Scientist: One aspartate on a target helix meets two tyrosines and an arginine of our starting nanobody. The target is a DUF4142 domain-containing protein from Flavobacterium, possibly just one domain of it.

Target sequence: MSPDVTASLDFNSLSSLNESNKKVIDISSIIYKQNKRIPNLDLILKVKEDHQENDRDLKELSKENLIVIPKPFYQLKLNKDSLRNKNSTKYLVKLMIREIDVQIDLLETIKDTTTNADFRSFAAKSSSTLKQNHEDLAMSFNL

Starting nanobody: DVQLQASGGGSVQAGGSLRLSCVASQNIDINTIMGWYRQVPGSQRERVALILGGGTYYAGSVEGRFTISRDNAKNSIYLQMNNLKPEDSAVYYCRAYFEFSYWGQGTQVTVSS

Here is the predicted structure of the unmutated complex.
């Protein structure tokens, strides 16, 4: 990891973005495994794929710019009572929306502050996609 | 559930200062993402400032004039607003990310010419 590249890019924001992105992939996978019969499953899978694309794009962009983004260390903390509840899917979607909102804040910050044109373009595109994810999830699950 | 109580708004002449406070009903720490947003009628809420870890981030329109800070012992964040301009007039909202995303009630800031 080059100190100059690190100084010109906000690694705190990129690291947090990478972690939050992976949380959405993990949560969407849990929903898919638990609730294969819900009518909104195609939306959940679309949101998962959008985040998988962001993960690939961020990895490619980091490699092209000689940046090492630390692998996220986290454990997904889920409320066990909420998982047993009849509304467990809605609970999990609320957790996804929380992460999506964090990512939007981080992407907008990157877009507004970075001097790297590739990261700015990625942030603008990804922010737009995630705003649509938020709206679709909120509407479909009455949130 | 989590409550965010924002305060400190008011009326001030251009060039003046205000300090907003937001108190959370849950403990905050360095990893708690929090921020300030503002909204004028007919517009979307815009991010004003964000605090995450040891980093602070600002909208370009307020950079150099506004300062976000956190006091974990008081479960609070603050927004020090200096050299206020009429275009800073808005309802200001605090936001925090705990298990879910939470918004405080707005506090009105009015800056007269």
């Amino acid at each position: 990891m080059s100190p100059d590249v690190t100084a010109s890019l906000d690694f705190n924001s990129l690291s947090s973005l990478n972690e939050s992105n992976k949380k959405v992939i993990d949560i969407s996978s849990i929903i898919y495994k638990q609730n294969k019969r819900i009518p909104n499953l195609d939306l959940i899978l679309k949101v998962k794929e959008d985040h998988q694309e962001n993960d690939r794009d961020l990895k490619e962009l980091s490699k092209e710019n000689l940046i090492v983004i630390p692998k996220p260390f986290y454990q997904l903390k889920l409320n066990k009572d909420s998982l047993r509840n009849k509304n467990s899917t809605k609970y999990l979607v609320k957790l996804m929306i929380r992460e999506i909102d964090v990512q939007i804040d981080l992407l907008e910050t990157i877009k507004d502050t970075t001097t790297n044109a590739d990261f700015r373009s990625f942030a603008a595109k990804s922010s737009s996609t995630l705003k649509q994810n938020h709206e679709d999830l909120a509407m479909s699950f009455n949130l | 559930d989590v409550q965010l109580q924002a305060s400190g708004g008011g009326s001030v002449q251009a060039g003046g200062s205000l300090r907003l406070s937001c108190v959370a009903s849950q403990n905050i720490d360095i990893n708690t993402i929090m921020g300030w947003y503002r909204q004028v009628p007919g517009s979307q809420r815009e991010r004003v400032a964000l605090i995450l870890g040891g980093g602070t981030y600002y909208a370009g329109s307020v950079e150099g004039r506004f300062t976000i800070s956190r006091d974990n012992a008081k479960n609070s964040i603050y927004l020090q607003m200096n050299n206020l301009k009429p275009e800073d007039s808005a309802v200001y909202y605090c936001r925090a990310y705990f298990e879910f995303s939470y918004w405080g009630q707005g506090t009105q800031v009015t800056v007269s010419s």

Colleague: That is the target's D105, met by the binder's Y37, R95 and Y97, numbering sequentially along each chain. The binder's CDR3 lies along that helix, while CDR2 reaches the target's D10, N12 and S13. All structures and binding outcomes here are computed, and none is measured.

Scientist: Say we make L to N at position 52 and E to P at position 99. L52's backbone hydrogen-bonds to the target's N12, and E99 bonds to its Y91 and packs against L95. Gain, loss, or no real change?

Colleague: A large predicted loss, with no reliable binding pose. Proline cannot make glutamate's hydrogen bond and may distort CDR3, though either mutation could be responsible.

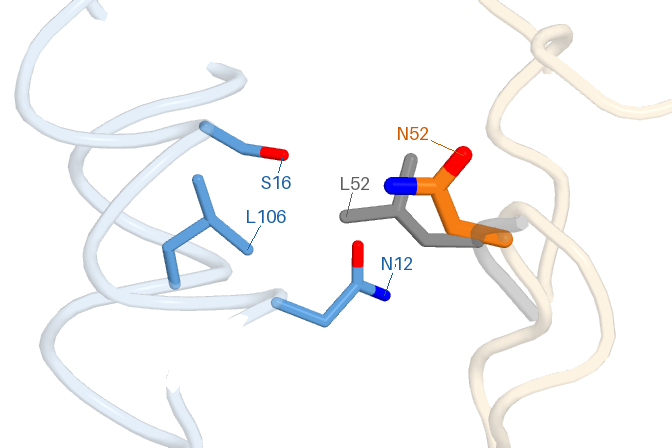
L to N at position 52, overlaid on the earlier pose near N12, S16 and L106, with the old side chain gray, the new one orange and target residues blue. Each close-up shows one of several predicted models, with close polar atoms joined by dashes; the text follows the consensus of the predictions, so the two can differ.

Scientist: Take T to N at position 32 and G to S at position 55. T32 has no steady contact, and G55 grazes the target's N12. Would binding suffer?

Colleague: No, predicted binding improves, and this variant becomes the running best. S55 hydrogen-bonds to N12, while N32 makes no lasting contact. A small hydroxyl suits an asparagine's amide, so serine is the likelier contributor, though it is not isolated.

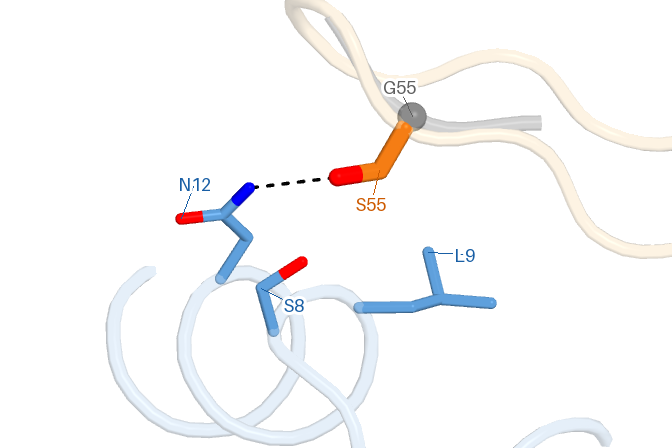
G to S at position 55, beside the target's S8, L9 and N12.

Scientist: Consider L to V at position 52 and R to Q at position 95. L52 now brushes the target's N12, S13, S16 and L106, and R95 forms salt bridges with D101 and D105. Does this variant bind more poorly than the running best?

Colleague: Yes, far more poorly in the prediction, which finds no convincing pose. Neutral glutamine cannot balance two aspartates, which may matter more than shortening the leucine.

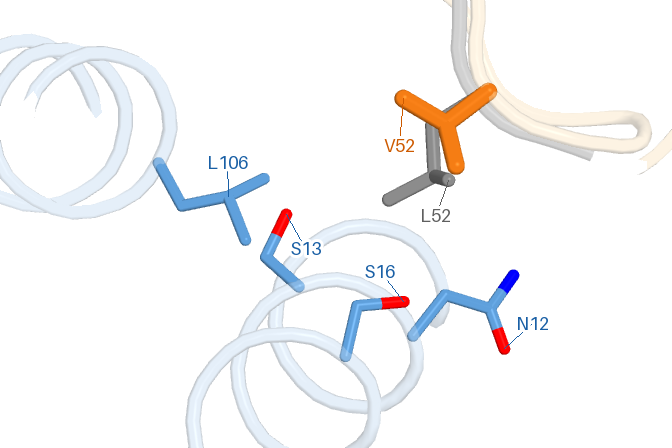
L to V at position 52, overlaid on the earlier pose near the target's N12, S13, S16 and L106.

Scientist: Would Y to S at position 57 and Y to F at position 97 leave binding unaffected? Y57 rests on the target's T109. Y97 lies against R98, D101 and V102, and hydrogen-bonds to D105 and the backbone of D101.

Colleague: No, predicted binding drops sharply, and the pose is uncertain. Position 57 loses its ring and position 97 its hydroxyl, so both packing and hydrogen bonding may suffer.

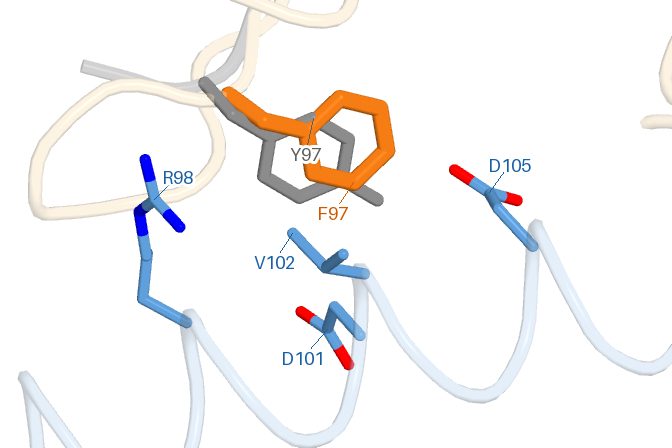
Y to F at position 97, overlaid on the earlier pose near the target's R98, D101, V102 and D105.

Scientist: Evaluate Y to W at position 57 with E to S at position 99, which contact the target's T109 and Y91 respectively. Better, worse, or equivalent?

Colleague: Much worse, as modelled, with no dependable pose. Tryptophan may be too bulky, or serine too short to reach Y91.

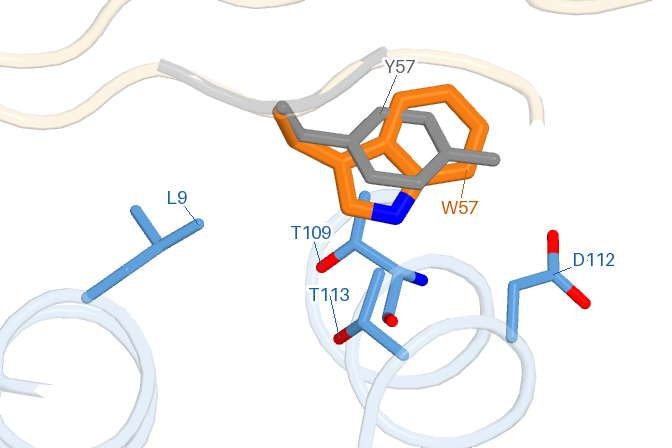
Y to W at position 57, overlaid on the earlier pose near the target's L9, T109, D112 and T113.

Scientist: Are L to K at position 52 and S to K at position 55 expected to increase affinity? L52 lightly touches the target around N12, and S55 bonds to that residue.

Colleague: No, a large decrease is expected, and no clear pose emerges. Two long, charged side chains probably fit badly around N12, and serine's hydroxyl is gone.

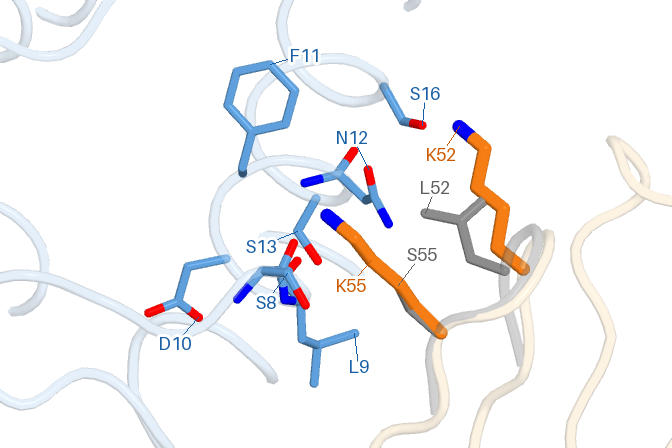
S to K at position 55 and L to K at position 52, overlaid on the earlier pose near the target's D10, N12, S13 and S16.

Scientist: Say we make T to W at position 56 and F to E at position 100. T56 has no stable contact, while F100 nestles against the target's Y91, K94 and L95. Gain, loss, or no change?

Colleague: A heavy predicted loss, without a trustworthy pose. Despite the nearby lysine, that patch offers ring and aliphatic surface, which probably suits a carboxylate poorly. Tryptophan may contribute too.

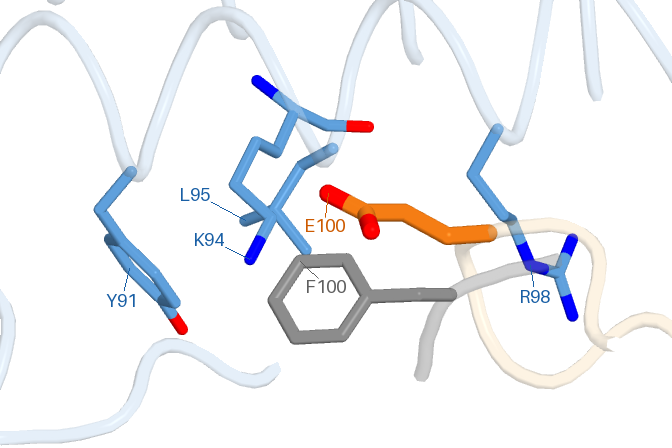
F to E at position 100, overlaid on the earlier pose near the target's Y91, K94, L95 and R98.

Scientist: With Y to H at position 57 and F to W at position 100, the rings against the target's T109 and its Y91 patch both change. Would binding suffer?

Colleague: Yes, severely, by the prediction, and the pose is unresolved. Aromaticity alone seems insufficient: histidine is smaller and more polar, and tryptophan may overfill the patch.

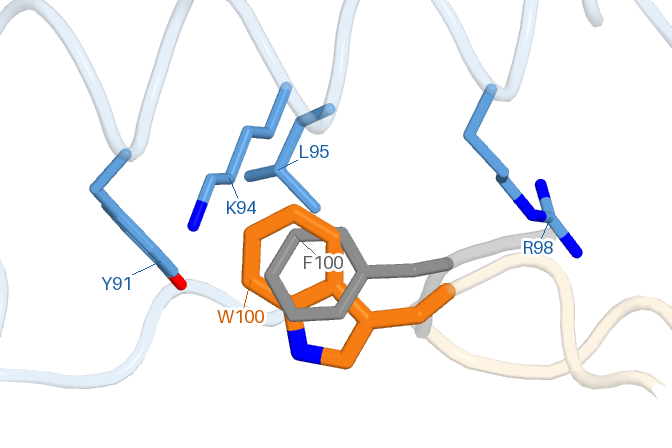
F to W at position 100, beside the target's Y91, K94, L95 and R98.

Scientist: Take S to H at position 55 and Y to T at position 57, which meet the target's N12 and T109. Is this variant weaker than the running best?

Colleague: Yes, it is predicted to be far weaker, with no settled pose. Histidine may crowd N12, and threonine offers T109 much less surface than a ring.

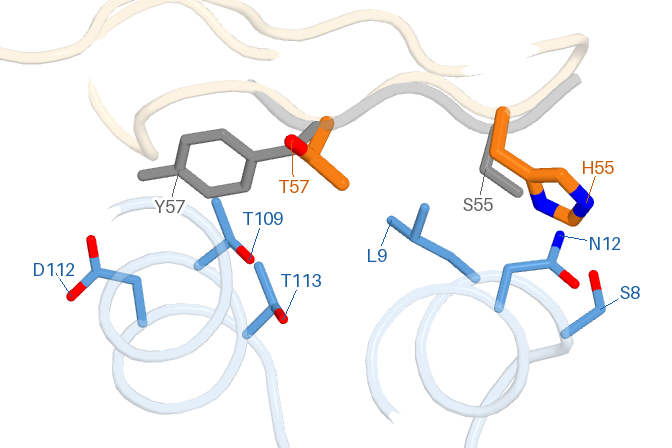
Y to T at position 57 and S to H at position 55, overlaid on the earlier pose near the target's L9, N12 and T109.

Scientist: Would Y to R at position 57 and R to T at position 95 leave binding unchanged? The old residues contact the target's T109 and its aspartate pair, respectively.

Colleague: No, modelled binding falls steeply, and the binder cannot be placed reliably. Net charge is preserved, but an arginine in CDR2 presumably cannot replace one positioned at D101 and D105.

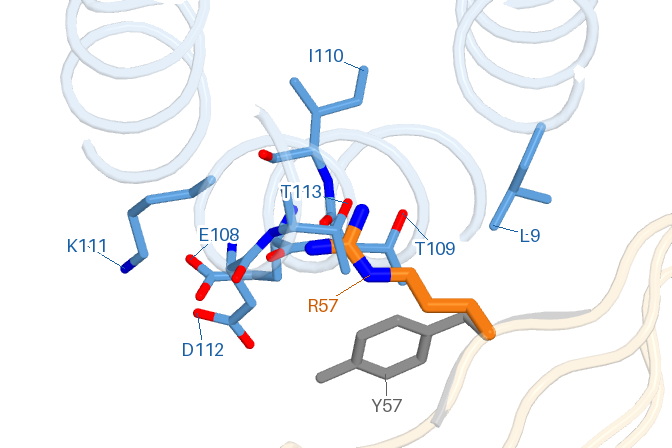
Y to R at position 57, overlaid on the earlier pose near the target's E108, T109 and D112.

Scientist: Evaluate Y to L at position 57 with R to S at position 95, replacing the same partners of the target's T109, D101 and D105.

Colleague: A much worse binder in the prediction, again lacking a credible pose. Serine cannot form the salt bridges, so it is hard to judge leucine separately.

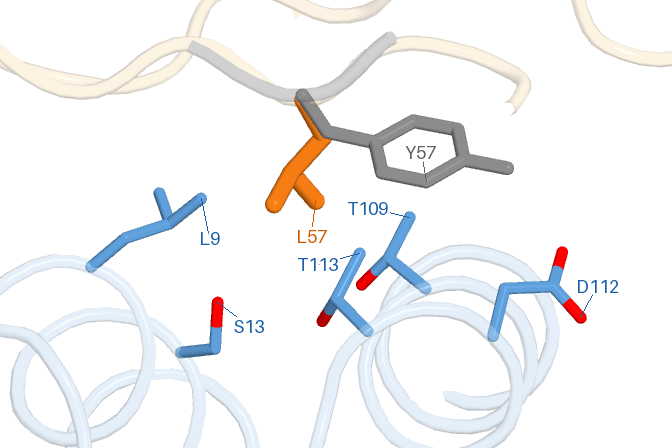
Y to L at position 57, overlaid on the earlier pose near the target's L9, S13 and T109.

Scientist: Are G to I at position 53 and Y to F at position 57 expected to raise affinity? G53 makes no steady contact, and Y57 leans on the target's T109.

Colleague: Yes, an increase is expected, making this the running best. F57 packs against the target's D10, S13 and T109, and I53 grazes N12 and S16. The binder's G54 gains a backbone hydrogen bond to N12, while I33 loses its packing on V102. The six-membered ring may matter more than its hydroxyl here, though isoleucine could share the credit.

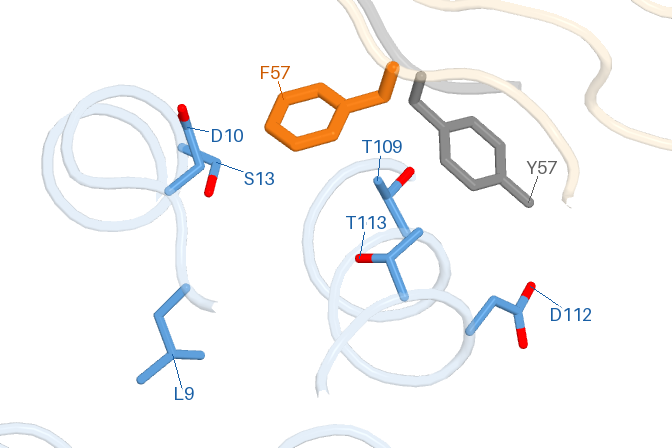
Y to F at position 57, beside the target's D10, S13 and T109.

Scientist: Say we make G to W at position 54 and S to L at position 55. G54's backbone bonds to the target's N12, and S55 now bonds to both D10 and N12. Gain, loss, or no change?

Colleague: A large computed loss, with no firm pose. Bulky hydrophobic groups probably suit this polar spot badly, and leucine has no side-chain hydrogen bonds to offer.

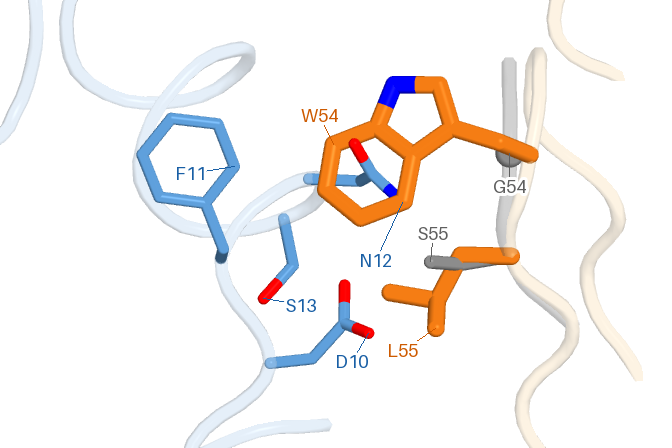
G to W at position 54 and S to L at position 55, overlaid on the earlier pose near the target's D10, F11, N12 and S13.

Scientist: Would binding suffer from L to A at position 50 and Y to L at position 97? L50 packs against the target's D105, while Y97 covers R98, D101 and V102 and hydrogen-bonds to D101's backbone and D105.

Colleague: Yes, predicted binding suffers greatly, leaving the pose in doubt. Both mutations remove surface near D105, and leucine, like phenylalanine earlier, lacks tyrosine's hydroxyl.

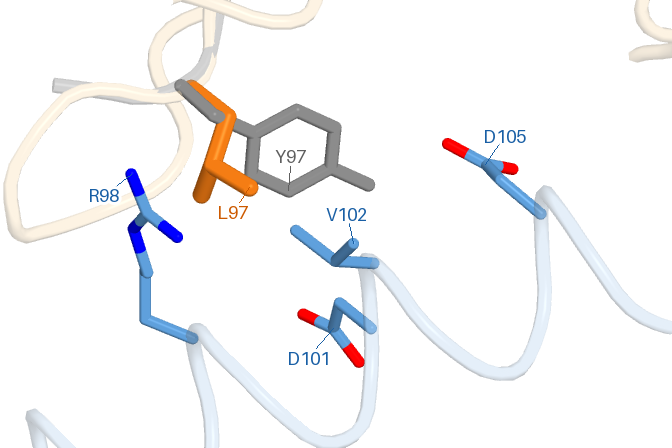
Y to L at position 97, overlaid on the earlier pose near the target's R98, D101, V102 and D105.

Scientist: Consider I to L at position 33 and G to D at position 54. I33 only skims the target's V102, and G54 bonds to N12 through its backbone. Does this variant bind more poorly than the running best?

Colleague: No, it is predicted to bind more strongly and is carried forward. L33 packs against V102, D54 hydrogen-bonds to N12, and I53 now packs on N12 too. Leucine's branching may fit valine better, and aspartate can accept a bond from an amide, but their contributions are not separated.

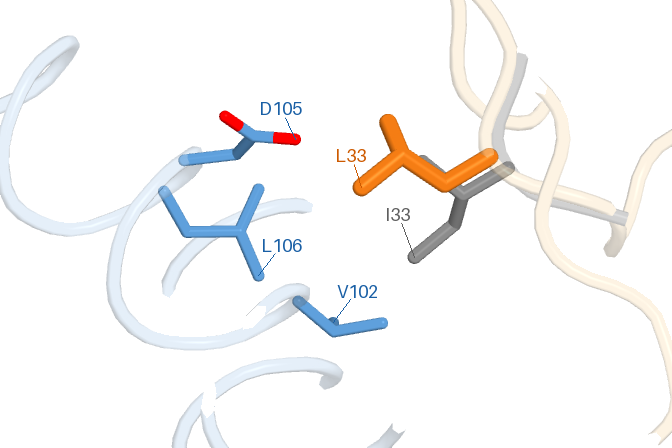
I to L at position 33, beside the target's V102, D105 and L106.

Scientist: Which design is best overall?

Colleague: That last variant, carrying N32, L33, I53, D54, S55 and F57. It has a confidently modelled interface and is predicted to bind far better than the start.

Final nanobody: DVQLQASGGGSVQAGGSLRLSCVASQNIDINNLMGWYRQVPGSQRERVALILIDSTFYAGSVEGRFTISRDNAKNSIYLQMNNLKPEDSAVYYCRAYFEFSYWGQGTQVTVSS

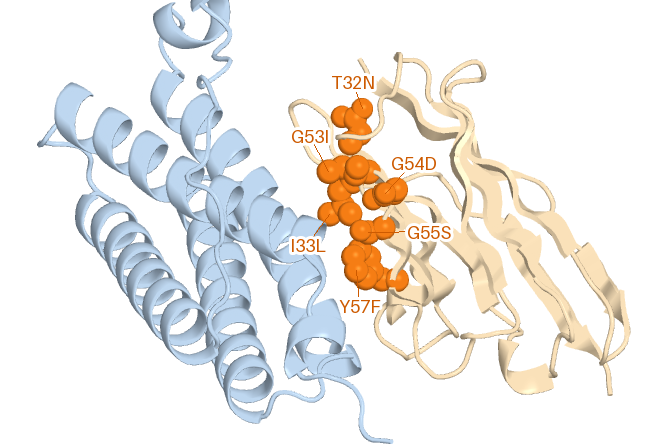
The whole final complex, with the target pale blue, the binder pale orange and side chains that differ from the start as orange spheres.

Scientist: So what does this target want from a binder?

Colleague: The predictions favor a positive charge at binder position 95 for the target's D101 and D105, and tyrosine at 97 for both packing and hydrogen bonds. The binder's Y37, R47 and L50 also surround D105. Hydrophobic contacts come from L33 on the target's V102, F57 on T109, and F100 on Y91, K94 and L95, with E99 bonding to Y91. Around the target's N12, they favor compact polar groups at 54 and 55, beside aliphatic ones at 52 and 53.

Since mutations come in pairs, individual blame remains an inference. Still, the predictions argue against replacing R95, Y97, E99 or F100, putting polar residues at 52 or bulky ones at 54 and 55, or losing the six-membered ring at 57.